# Fitting a helical minibinder to an acidic protein surface

A surface rich in aspartate and glutamate poses an awkward chemical problem. Carboxylates are well solvated in water, and a binder that covers them has to pay for the water it displaces, while also accommodating the nonpolar side chains and exposed backbone nearby. The target here, a putative DNA-binding protein from Actinomycetes, presents such a mixed surface, built mostly from helices and a short loop.

Target sequence: MQESTRGNVRNPACPGRELFDLVTARWAALVLVDLMDGPQRWSELRRSAGGVSDKMLAQTLRDLEAGGLITRTVHTSRPPTVQYALTDLARDATPALQHLQNWAEEHTHDYDHHRRTHTTHPKP

Starting minibinder, 66 residues: SIEAELLALLAFLQGRLAKLQERLRQTRDGGIRDNLQRRIGRTQRNIAQTKQNIVDERARQAFAAQ

This is the structural model for those sequences.
């Protein structure tokens, strides 16, 4: 049966679980969806991610590169530029991430309304 | 090959552009529309760059074949 070669994301020891956690991480998902627009420089990603610190963006890019989800390329153009781009593996995942972001955006008002009508003072 | 990878990237970006343009037609929130327009612009830039990279790669191949 082919199920023995398939990962199980419910198993914390499975490498597929690590992959799932990586692509769904807070900053990783935003970066991956931004990179659907093609190769980008650090400053473009920093601007797009909204609210990410330099330290967190650098860590996110390192983790994504180490996981094989992005590449970092130095172009010898004038001036030399560094760009980040999706790998083929990551491109397969980005439609699902985009769908999740679209869903969150579509339900922003419903979510905000729910919060306002069910929110109590957090502490006396 | 390098050219095959560039052609695949071009196709991906062209599909991306079409989806962003469709989302823009469906979205009324001004902030989301502004963000979509920025993303459309950089996707178009990357399409143009990828087309140029294909031209450059074909020229490189032709030179190497001399």
């Amino acid at each position: 049966m082919q199920e023995s070669t398939r990962g199980n994301v419910r198993n914390p020891a499975c490498p597929g679980r690590e992959l799932f956690d990586l692509v769904t991480a807070r900053w990783a998902a935003l970066v991956l969806v931004d990179l659907m627009d093609g190769p980008q420089r650090w400053s473009e990603l920093r601007r797009s991610a909204g609210g990410v610190s330099d330290k967190m963006l650098a860590q996110t890019l390192r983790d994504l590169e180490a996981g094989g989800l992005i590449t970092r390329t130095v172009h010898t153009s004038r001036p030399p530029t560094v760009q980040y781009a999706l790998t083929d593996l990551a491109r397969d995942a980005t439609p699902a991430l985009q769908h999740l972001q679209n869903w969150a955006e579509e339900h922003t008002h419903d979510y905000d309304h729910h919060r306002r009508t069910h929110t109590t003072h957090p502490k006396p | 090959s390098i050219e095959a990878e560039l052609l695949a990237l071009l196709a991906f970006l062209q599909g991306r552009l079409a989806k962003l343009q469709e989302r823009l037609r469906q979205t009324r929130d001004g902030g989301i529309r502004d963000n979509l327009q920025r993303r459309i612009g950089r996707t178009q830039r990357n399409i143009a760059q990828t087309k140029q990279n294909i031209v450059d790669e074909r020229a490189r191949q032709a030179f190497a074949a001399q």

All structures and binding changes described here are computed, not measured at the bench.

The binder meets the target with two helices. In the starting model, helix 1 reaches from the target's Met36 and Arg91 to its Glu105, while helix 2 lies along the loop that follows the target's Asp37. Each mutant is compared with its parent, the best design up to that point.

## Alanine in place of Arg16

Alanine in place of Arg16 appears detrimental to predicted binding. In the parent, this helix 1 arginine rests against the target's Met36, forms a salt bridge with its Asp37 and hydrogen bonds to its Gln98. A methyl group can supply none of the polar interactions, which probably explains the loss, although the mutant cannot be placed reliably on the target. Arg16 stays.

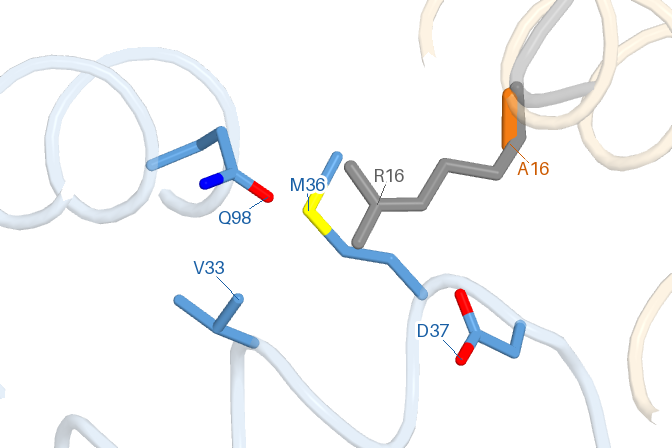
Alanine (orange) in place of Arg16 (gray), overlaid on the parent's pose, with target residues Val33, Met36, Asp37 and Gln98 in blue. The close-ups each come from a single predicted structure, whose polar contacts are dashed; some don't hold up in repeat predictions, and the text doesn't count them.

## Valine in place of Asn46

With valine in place of Asn46, predicted affinity falls far below the parent's. The asparagine, on helix 2, lies against the target's Gly38 and Pro39 and hydrogen bonds to the target backbone at Asp37 and Pro39. Valine has no polar group to offer that backbone, and its branched shape is less comfortable in a helix. Either could matter, but the mutant yields no trustworthy complex to decide between them. Asn46 is kept.

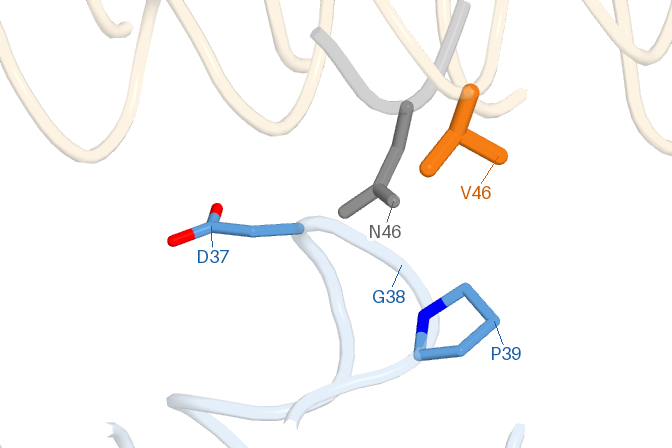
Valine in place of Asn46, with the target's Asp37, Gly38 and Pro39.

## Phenylalanine in place of Arg39

With phenylalanine in place of Arg39, modelled binding weakens sharply. The parent's arginine extends from helix 2 across the target's Asp37, pairs with its charge and hydrogen bonds to the backbone of the target's Val33. The mutant's position is uncertain, but a phenyl ring in the same spot would cover a carboxylate without compensating it. The substitution is dropped.

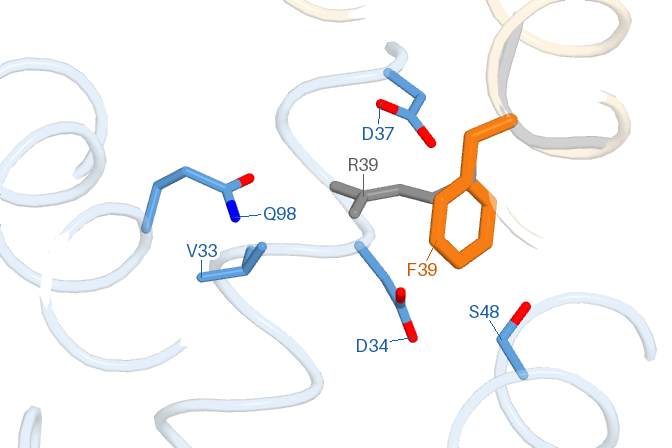
Phenylalanine in place of Arg39, overlaid on the parent's pose, with the target's Val33, Asp34, Asp37, Ser48 and Gln98.

## Phenylalanine in place of Arg38

The mutant with phenylalanine in place of Arg38 is expected to bind more tightly than the parent. Unlike its neighbour on helix 2, this arginine has no consistent partner on the target, so little is given up. The new ring only grazes the target's Ser48, which hardly explains the gain. Phe38 is carried forward into the new parent.

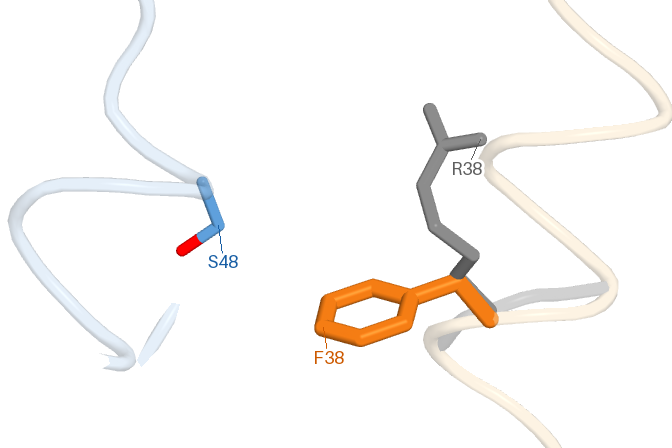
Phenylalanine in place of Arg38, with the target's Ser48.

## Proline in place of Phe12

Proline in place of Phe12 appears severely detrimental to computed binding. The phenylalanine, on helix 1, nestles among the target's Met36, Leu86 and Arg91, a patch with a good deal of nonpolar surface. Proline removes the ring and also lacks the backbone NH that a helix relies on. No dependable bound arrangement emerges, and lost packing cannot be separated from a distorted helix. The parent retains Phe12.

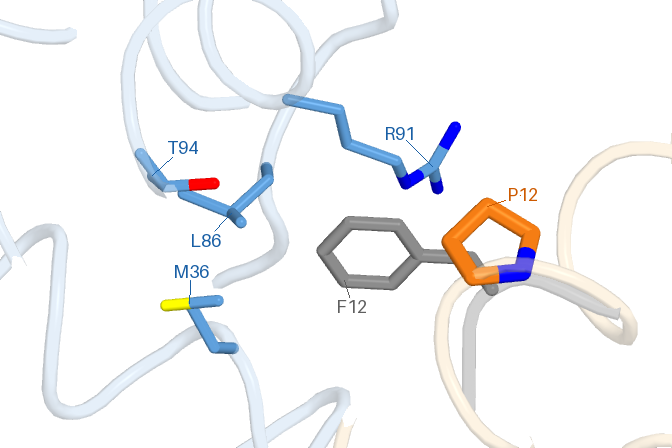
Proline in place of Phe12, overlaid on the parent's pose, with the target's Met36, Leu86, Arg91 and Thr94.

## Tyrosine in place of Arg16

Predicted affinity drops steeply when tyrosine takes the place of Arg16. In this parent the arginine contacts the target's Met36, Asp37 and Gln98 as before, and also hydrogen bonds to the target backbone at Val33. Tyrosine can donate a hydrogen bond too, but from the end of a large, rigid ring that may fit this space poorly. The model does not settle on a placement for the mutant, and the parent is unchanged.

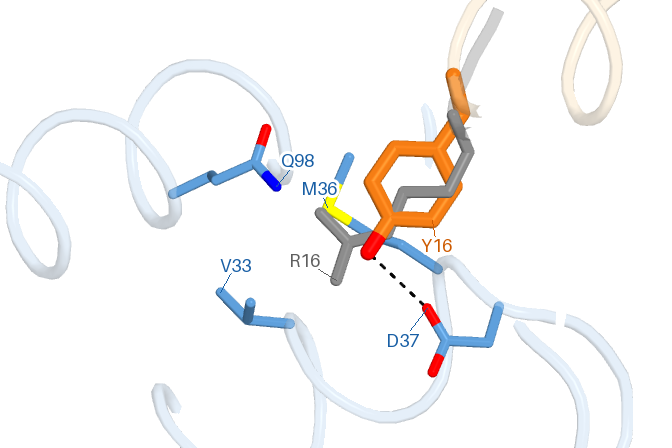
Tyrosine in place of Arg16, with the target's Val33, Met36, Asp37 and Gln98.

## Lysine in place of Thr43

With lysine in place of Thr43, predicted binding weakens greatly. The threonine, on helix 2, sits against the target's Asp37 and hydrogen bonds to it. Lysine might seem a natural partner for an aspartate, but the binder's Arg16, Arg39 and Arg42 already surround this one. Another long cation probably brings crowding and repulsion, though there is no reliable mutant complex to confirm it. Thr43 remains.

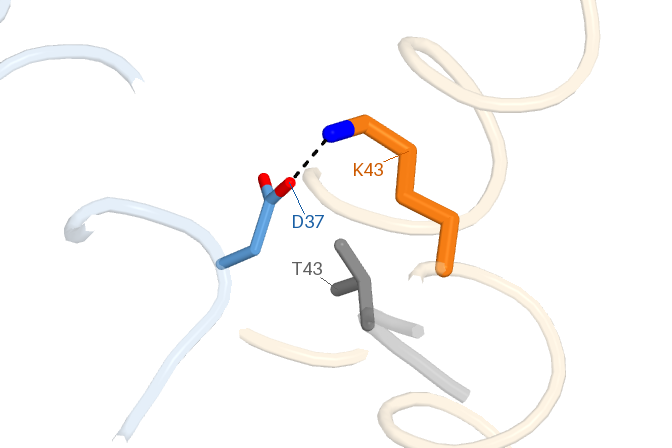
Lysine in place of Thr43, with the target's Asp37.

## Threonine in place of Leu13

The mutant with threonine in place of Leu13 is predicted to bind far less tightly than the parent. The leucine leans on the target's Asp37 from helix 1 and may shield the surrounding salt bridges from water. Threonine is shorter, more polar and a poorer helix former, so it could weaken both that cover and the helix. How the mutant would dock is unresolved, and Leu13 is kept.

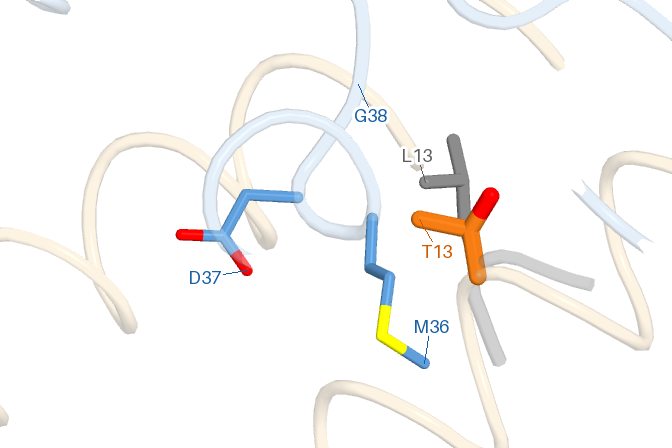
Threonine in place of Leu13, with the target's Met36, Asp37 and Gly38.

## Arginine in place of Ala8

Arginine in place of Ala8 appears beneficial to predicted binding. The alanine, on helix 1, makes no lasting contact with the target, whereas arginine reaches the target's Asp88 and forms a salt bridge. The likely advantage is that it engages an additional carboxylate without sacrificing an existing interaction. Arg8 joins Phe38 in the parent.

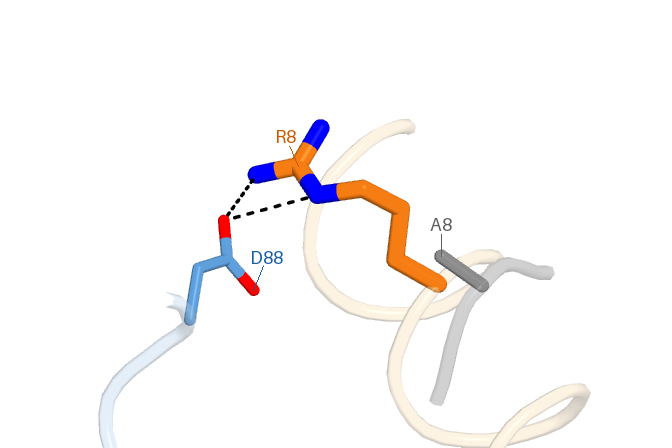
Arginine in place of Ala8, with the target's Asp88.

## Leucine in place of Arg8

Computed affinity decreases sharply with leucine in place of Arg8. The salt bridge to the target's Asp88 disappears, and leucine finds no stable contact of its own. Farther along helix 1, the binder's Arg23 gains packing against the target's Asn102, evidently too little to compensate. This suggests that position 8 benefits from charge and reach, and that nonpolar bulk is no substitute. Arg8 stays.

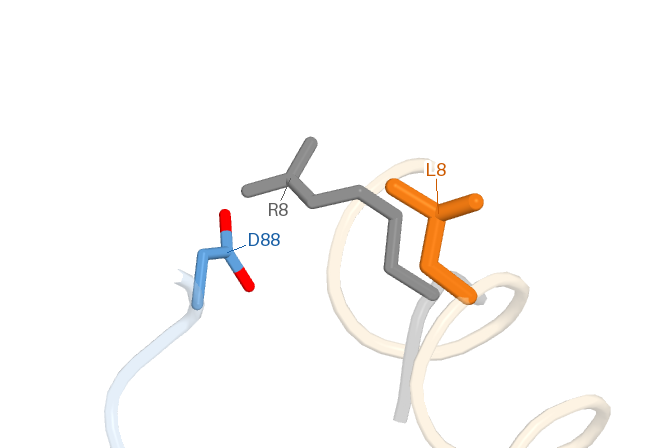
Leucine in place of Arg8, with the target's Asp88.

## Methionine in place of Arg39

With methionine in place of Arg39, modelled binding becomes much weaker. In the current parent the arginine forms salt bridges with the target's Asp34 and Asp37. Methionine keeps a long, flexible chain but no charge, and the mutant has no well-defined binding mode. Taken with the phenylalanine result, this points to the guanidinium group as the important feature, and Arg39 is retained.

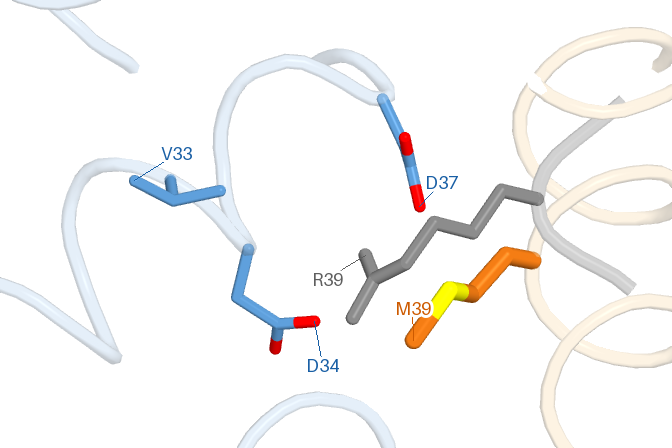
Methionine in place of Arg39, with the target's Val33, Asp34 and Asp37.

## Histidine in place of Arg16

The mutant with histidine in place of Arg16 should, by prediction, bind more tightly than the parent. Histidine still lies against the target's Met36, exchanges the salt bridge to its Asp37 for a hydrogen bond, and no longer bonds to its Gln98. A compact polar ring may satisfy the aspartate while easing the crowding of positive charge around it.

Other contacts shift as well, so the cause need not be local. The binder's Arg23 gains packing against the target's Asn102 and a salt bridge to its Glu106, and the binder's Arg39 trades the target's Asp34 for the backbone of its Val33. Meanwhile the binder's Phe38 loses a contact with the target's Arg47, and the binder's Asn46 loses its hydrogen bond to the target's Pro39. His16 is carried forward with Arg8 and Phe38.

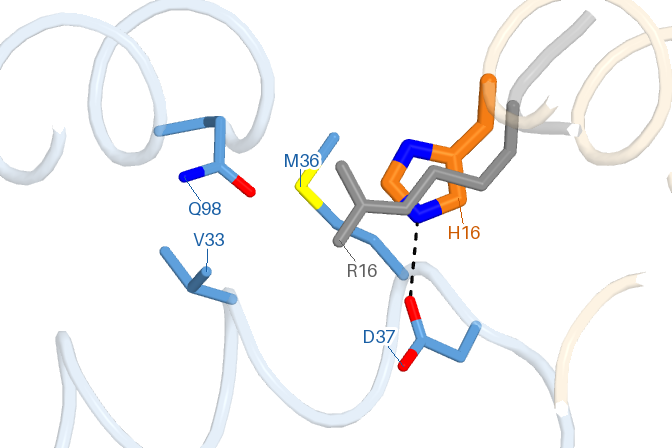
Histidine in place of Arg16, with the target's Val33, Met36, Asp37 and Gln98.

## Tyrosine in place of His16

Tyrosine in place of His16 appears strongly detrimental to predicted binding. The local contacts do not show why, since tyrosine still touches the target's Met36, hydrogen bonds to its Asp37 and even packs against that aspartate. The losses lie elsewhere: the binder's Phe12, Arg23 and Arg39 part from the target's Leu86, Glu106 and Gln98, respectively. The larger ring may push the helices slightly out of position, which would also fit the earlier tyrosine result. His16 stays.

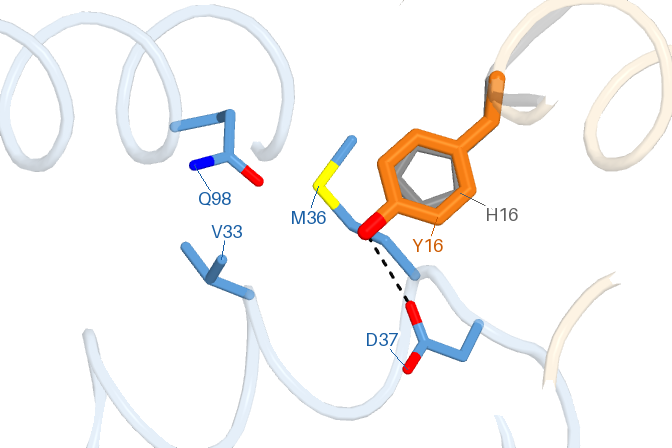
Tyrosine in place of His16, with the target's Val33, Met36, Asp37 and Gln98.

## Glutamine in place of Lys19

Predicted affinity is essentially maintained with glutamine in place of Lys19. The lysine, on helix 1, only brushes the target's Pro95, and glutamine has no persistent contact. The charge at this peripheral position seems to contribute little. With no clear gain, the parent keeps Lys19.

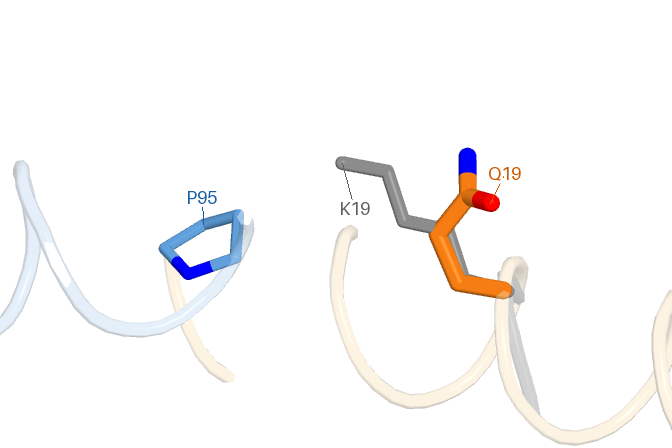
Glutamine in place of Lys19, with the target's Pro95.

## Threonine in place of Arg42

With threonine in place of Arg42, computed binding weakens. From helix 2, the arginine forms salt bridges with the target's Asp34 and Asp37 and hydrogen bonds to its Gln40 and Ser48. Threonine preserves the packing against the target's Asp37 and Gln40 but none of these polar links, which is the probable cost.

Elsewhere, the binder's Phe38 and Asn46 regain contacts with the target's Arg47 and Pro39, while the binder's Phe12 and Arg23 lose those with the target's Leu86 and Glu106. Arg42 is retained.

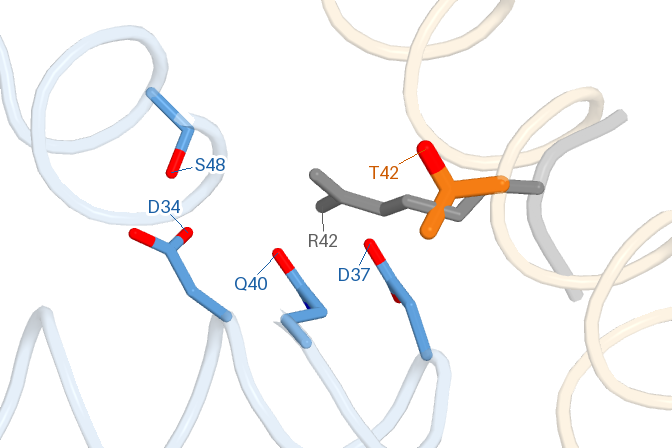
Threonine in place of Arg42, with the target's Asp34, Asp37, Gln40 and Ser48.

## Tyrosine in place of Thr43

The mutant with tyrosine in place of Thr43 is expected to bind much less tightly than the parent. The threonine now makes only glancing contact with the target's Asp37, but a light contact need not mean spare room. A phenol ring would probably intrude on the side chains gathered around that aspartate, although the mutant complex is too uncertain to show it. Thr43 is kept.

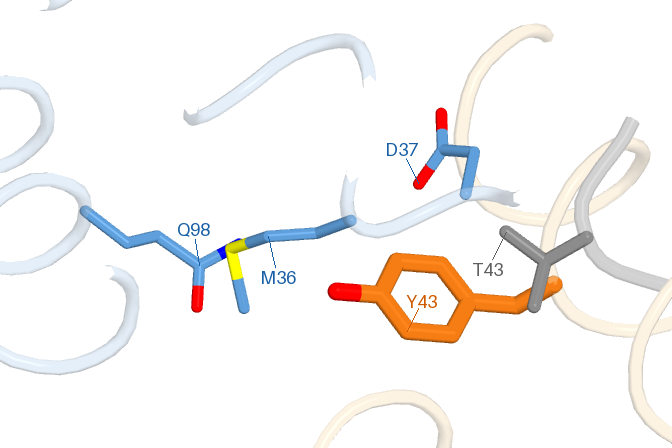
Tyrosine in place of Thr43, with the target's Met36, Asp37 and Gln98.

## Asparagine in place of Leu9

Asparagine in place of Leu9 appears detrimental to modelled binding. The leucine, on helix 1, rests against the target's Arg91. Asparagine keeps that contact and adds a hydrogen bond to the same residue, so the contacts alone do not explain the result. The new bond may not repay the cost of desolvating an amide, and asparagine favors a helix less than leucine does. Leu9 remains.

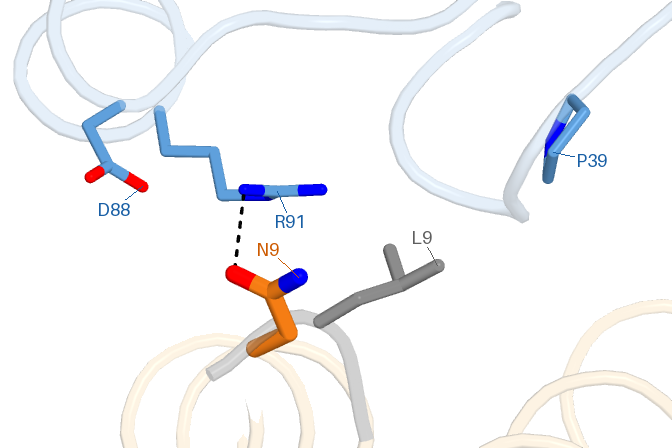
Asparagine in place of Leu9, with the target's Pro39, Asp88 and Arg91.

## Lysine in place of Thr43, alongside Arg8 and His16

Predicted affinity again falls steeply with lysine in place of Thr43. The parent's threonine just touches the target's Asp37, and the mutant has no credible docked arrangement. Because the binder now carries histidine at position 16, repulsion from its former Arg16 cannot be the whole explanation. Lack of room would account for both lysine and tyrosine, and the substitution is not adopted.

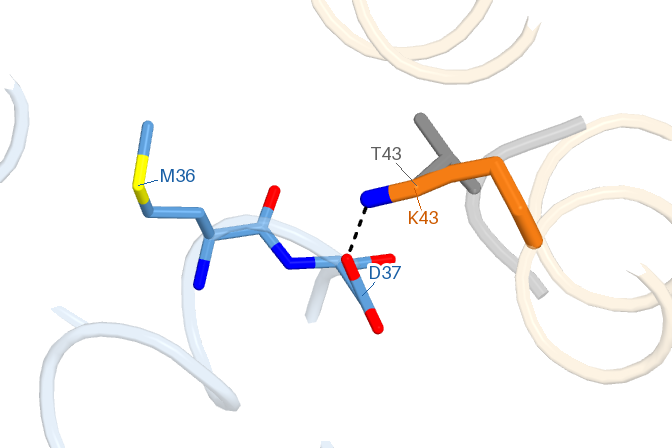
Lysine in place of Thr43, with the target's Met36 and Asp37.

## The design with Arg8, His16 and Phe38

The best design in the series has arginine in place of Ala8, histidine in place of Arg16 and phenylalanine in place of Arg38. Its predicted binding is far better than that of the starting design, and its interface is modelled with confidence.

Final sequence: SIEAELLRLLAFLQGHLAKLQERLRQTRDGGIRDNLQFRIGRTQRNIAQTKQNIVDERARQAFAAQ

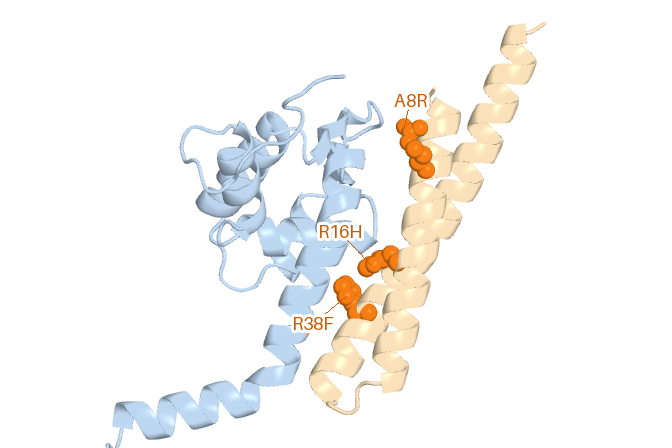
The whole final complex, with the target in pale blue, the binder in pale orange and the side chains that differ from the start as orange spheres.

## What this target wants from a binder

The predictions favor a binder organized around the target's Asp37. On the binder, Arg39 and Arg42 pair with that carboxylate, His16 hydrogen bonds to it and Leu13 lies against it. Position 16 does best with a compact polar ring, which outperforms arginine, while alanine and tyrosine both fall short of arginine. Position 43 seems to need a small side chain such as threonine, and position 46 an amide that can hydrogen bond to the target backbone.

Along helix 1, the models favor nonpolar packing from Leu9 against the target's Arg91, and from Phe12 against its Met36, Leu86 and Arg91. Arginine at binder position 8 adds a salt bridge to the target's Asp88. The binder's Arg23 similarly engages the target's Glu105 and Glu106, although no mutant tests its importance. At the margins, phenylalanine is preferred to arginine at position 38 for unclear reasons, and position 19 accepts either lysine or glutamine.

The predictions argue against nonpolar replacements for the binder's Arg8, Arg39 or Asn46, against shortening Arg42, and against small polar residues in place of Leu9 or Leu13. They also disfavor proline at position 12, tyrosine at 16 and long or bulky side chains at 43. Positive charge is favored where it has a carboxylate within reach and room to approach it.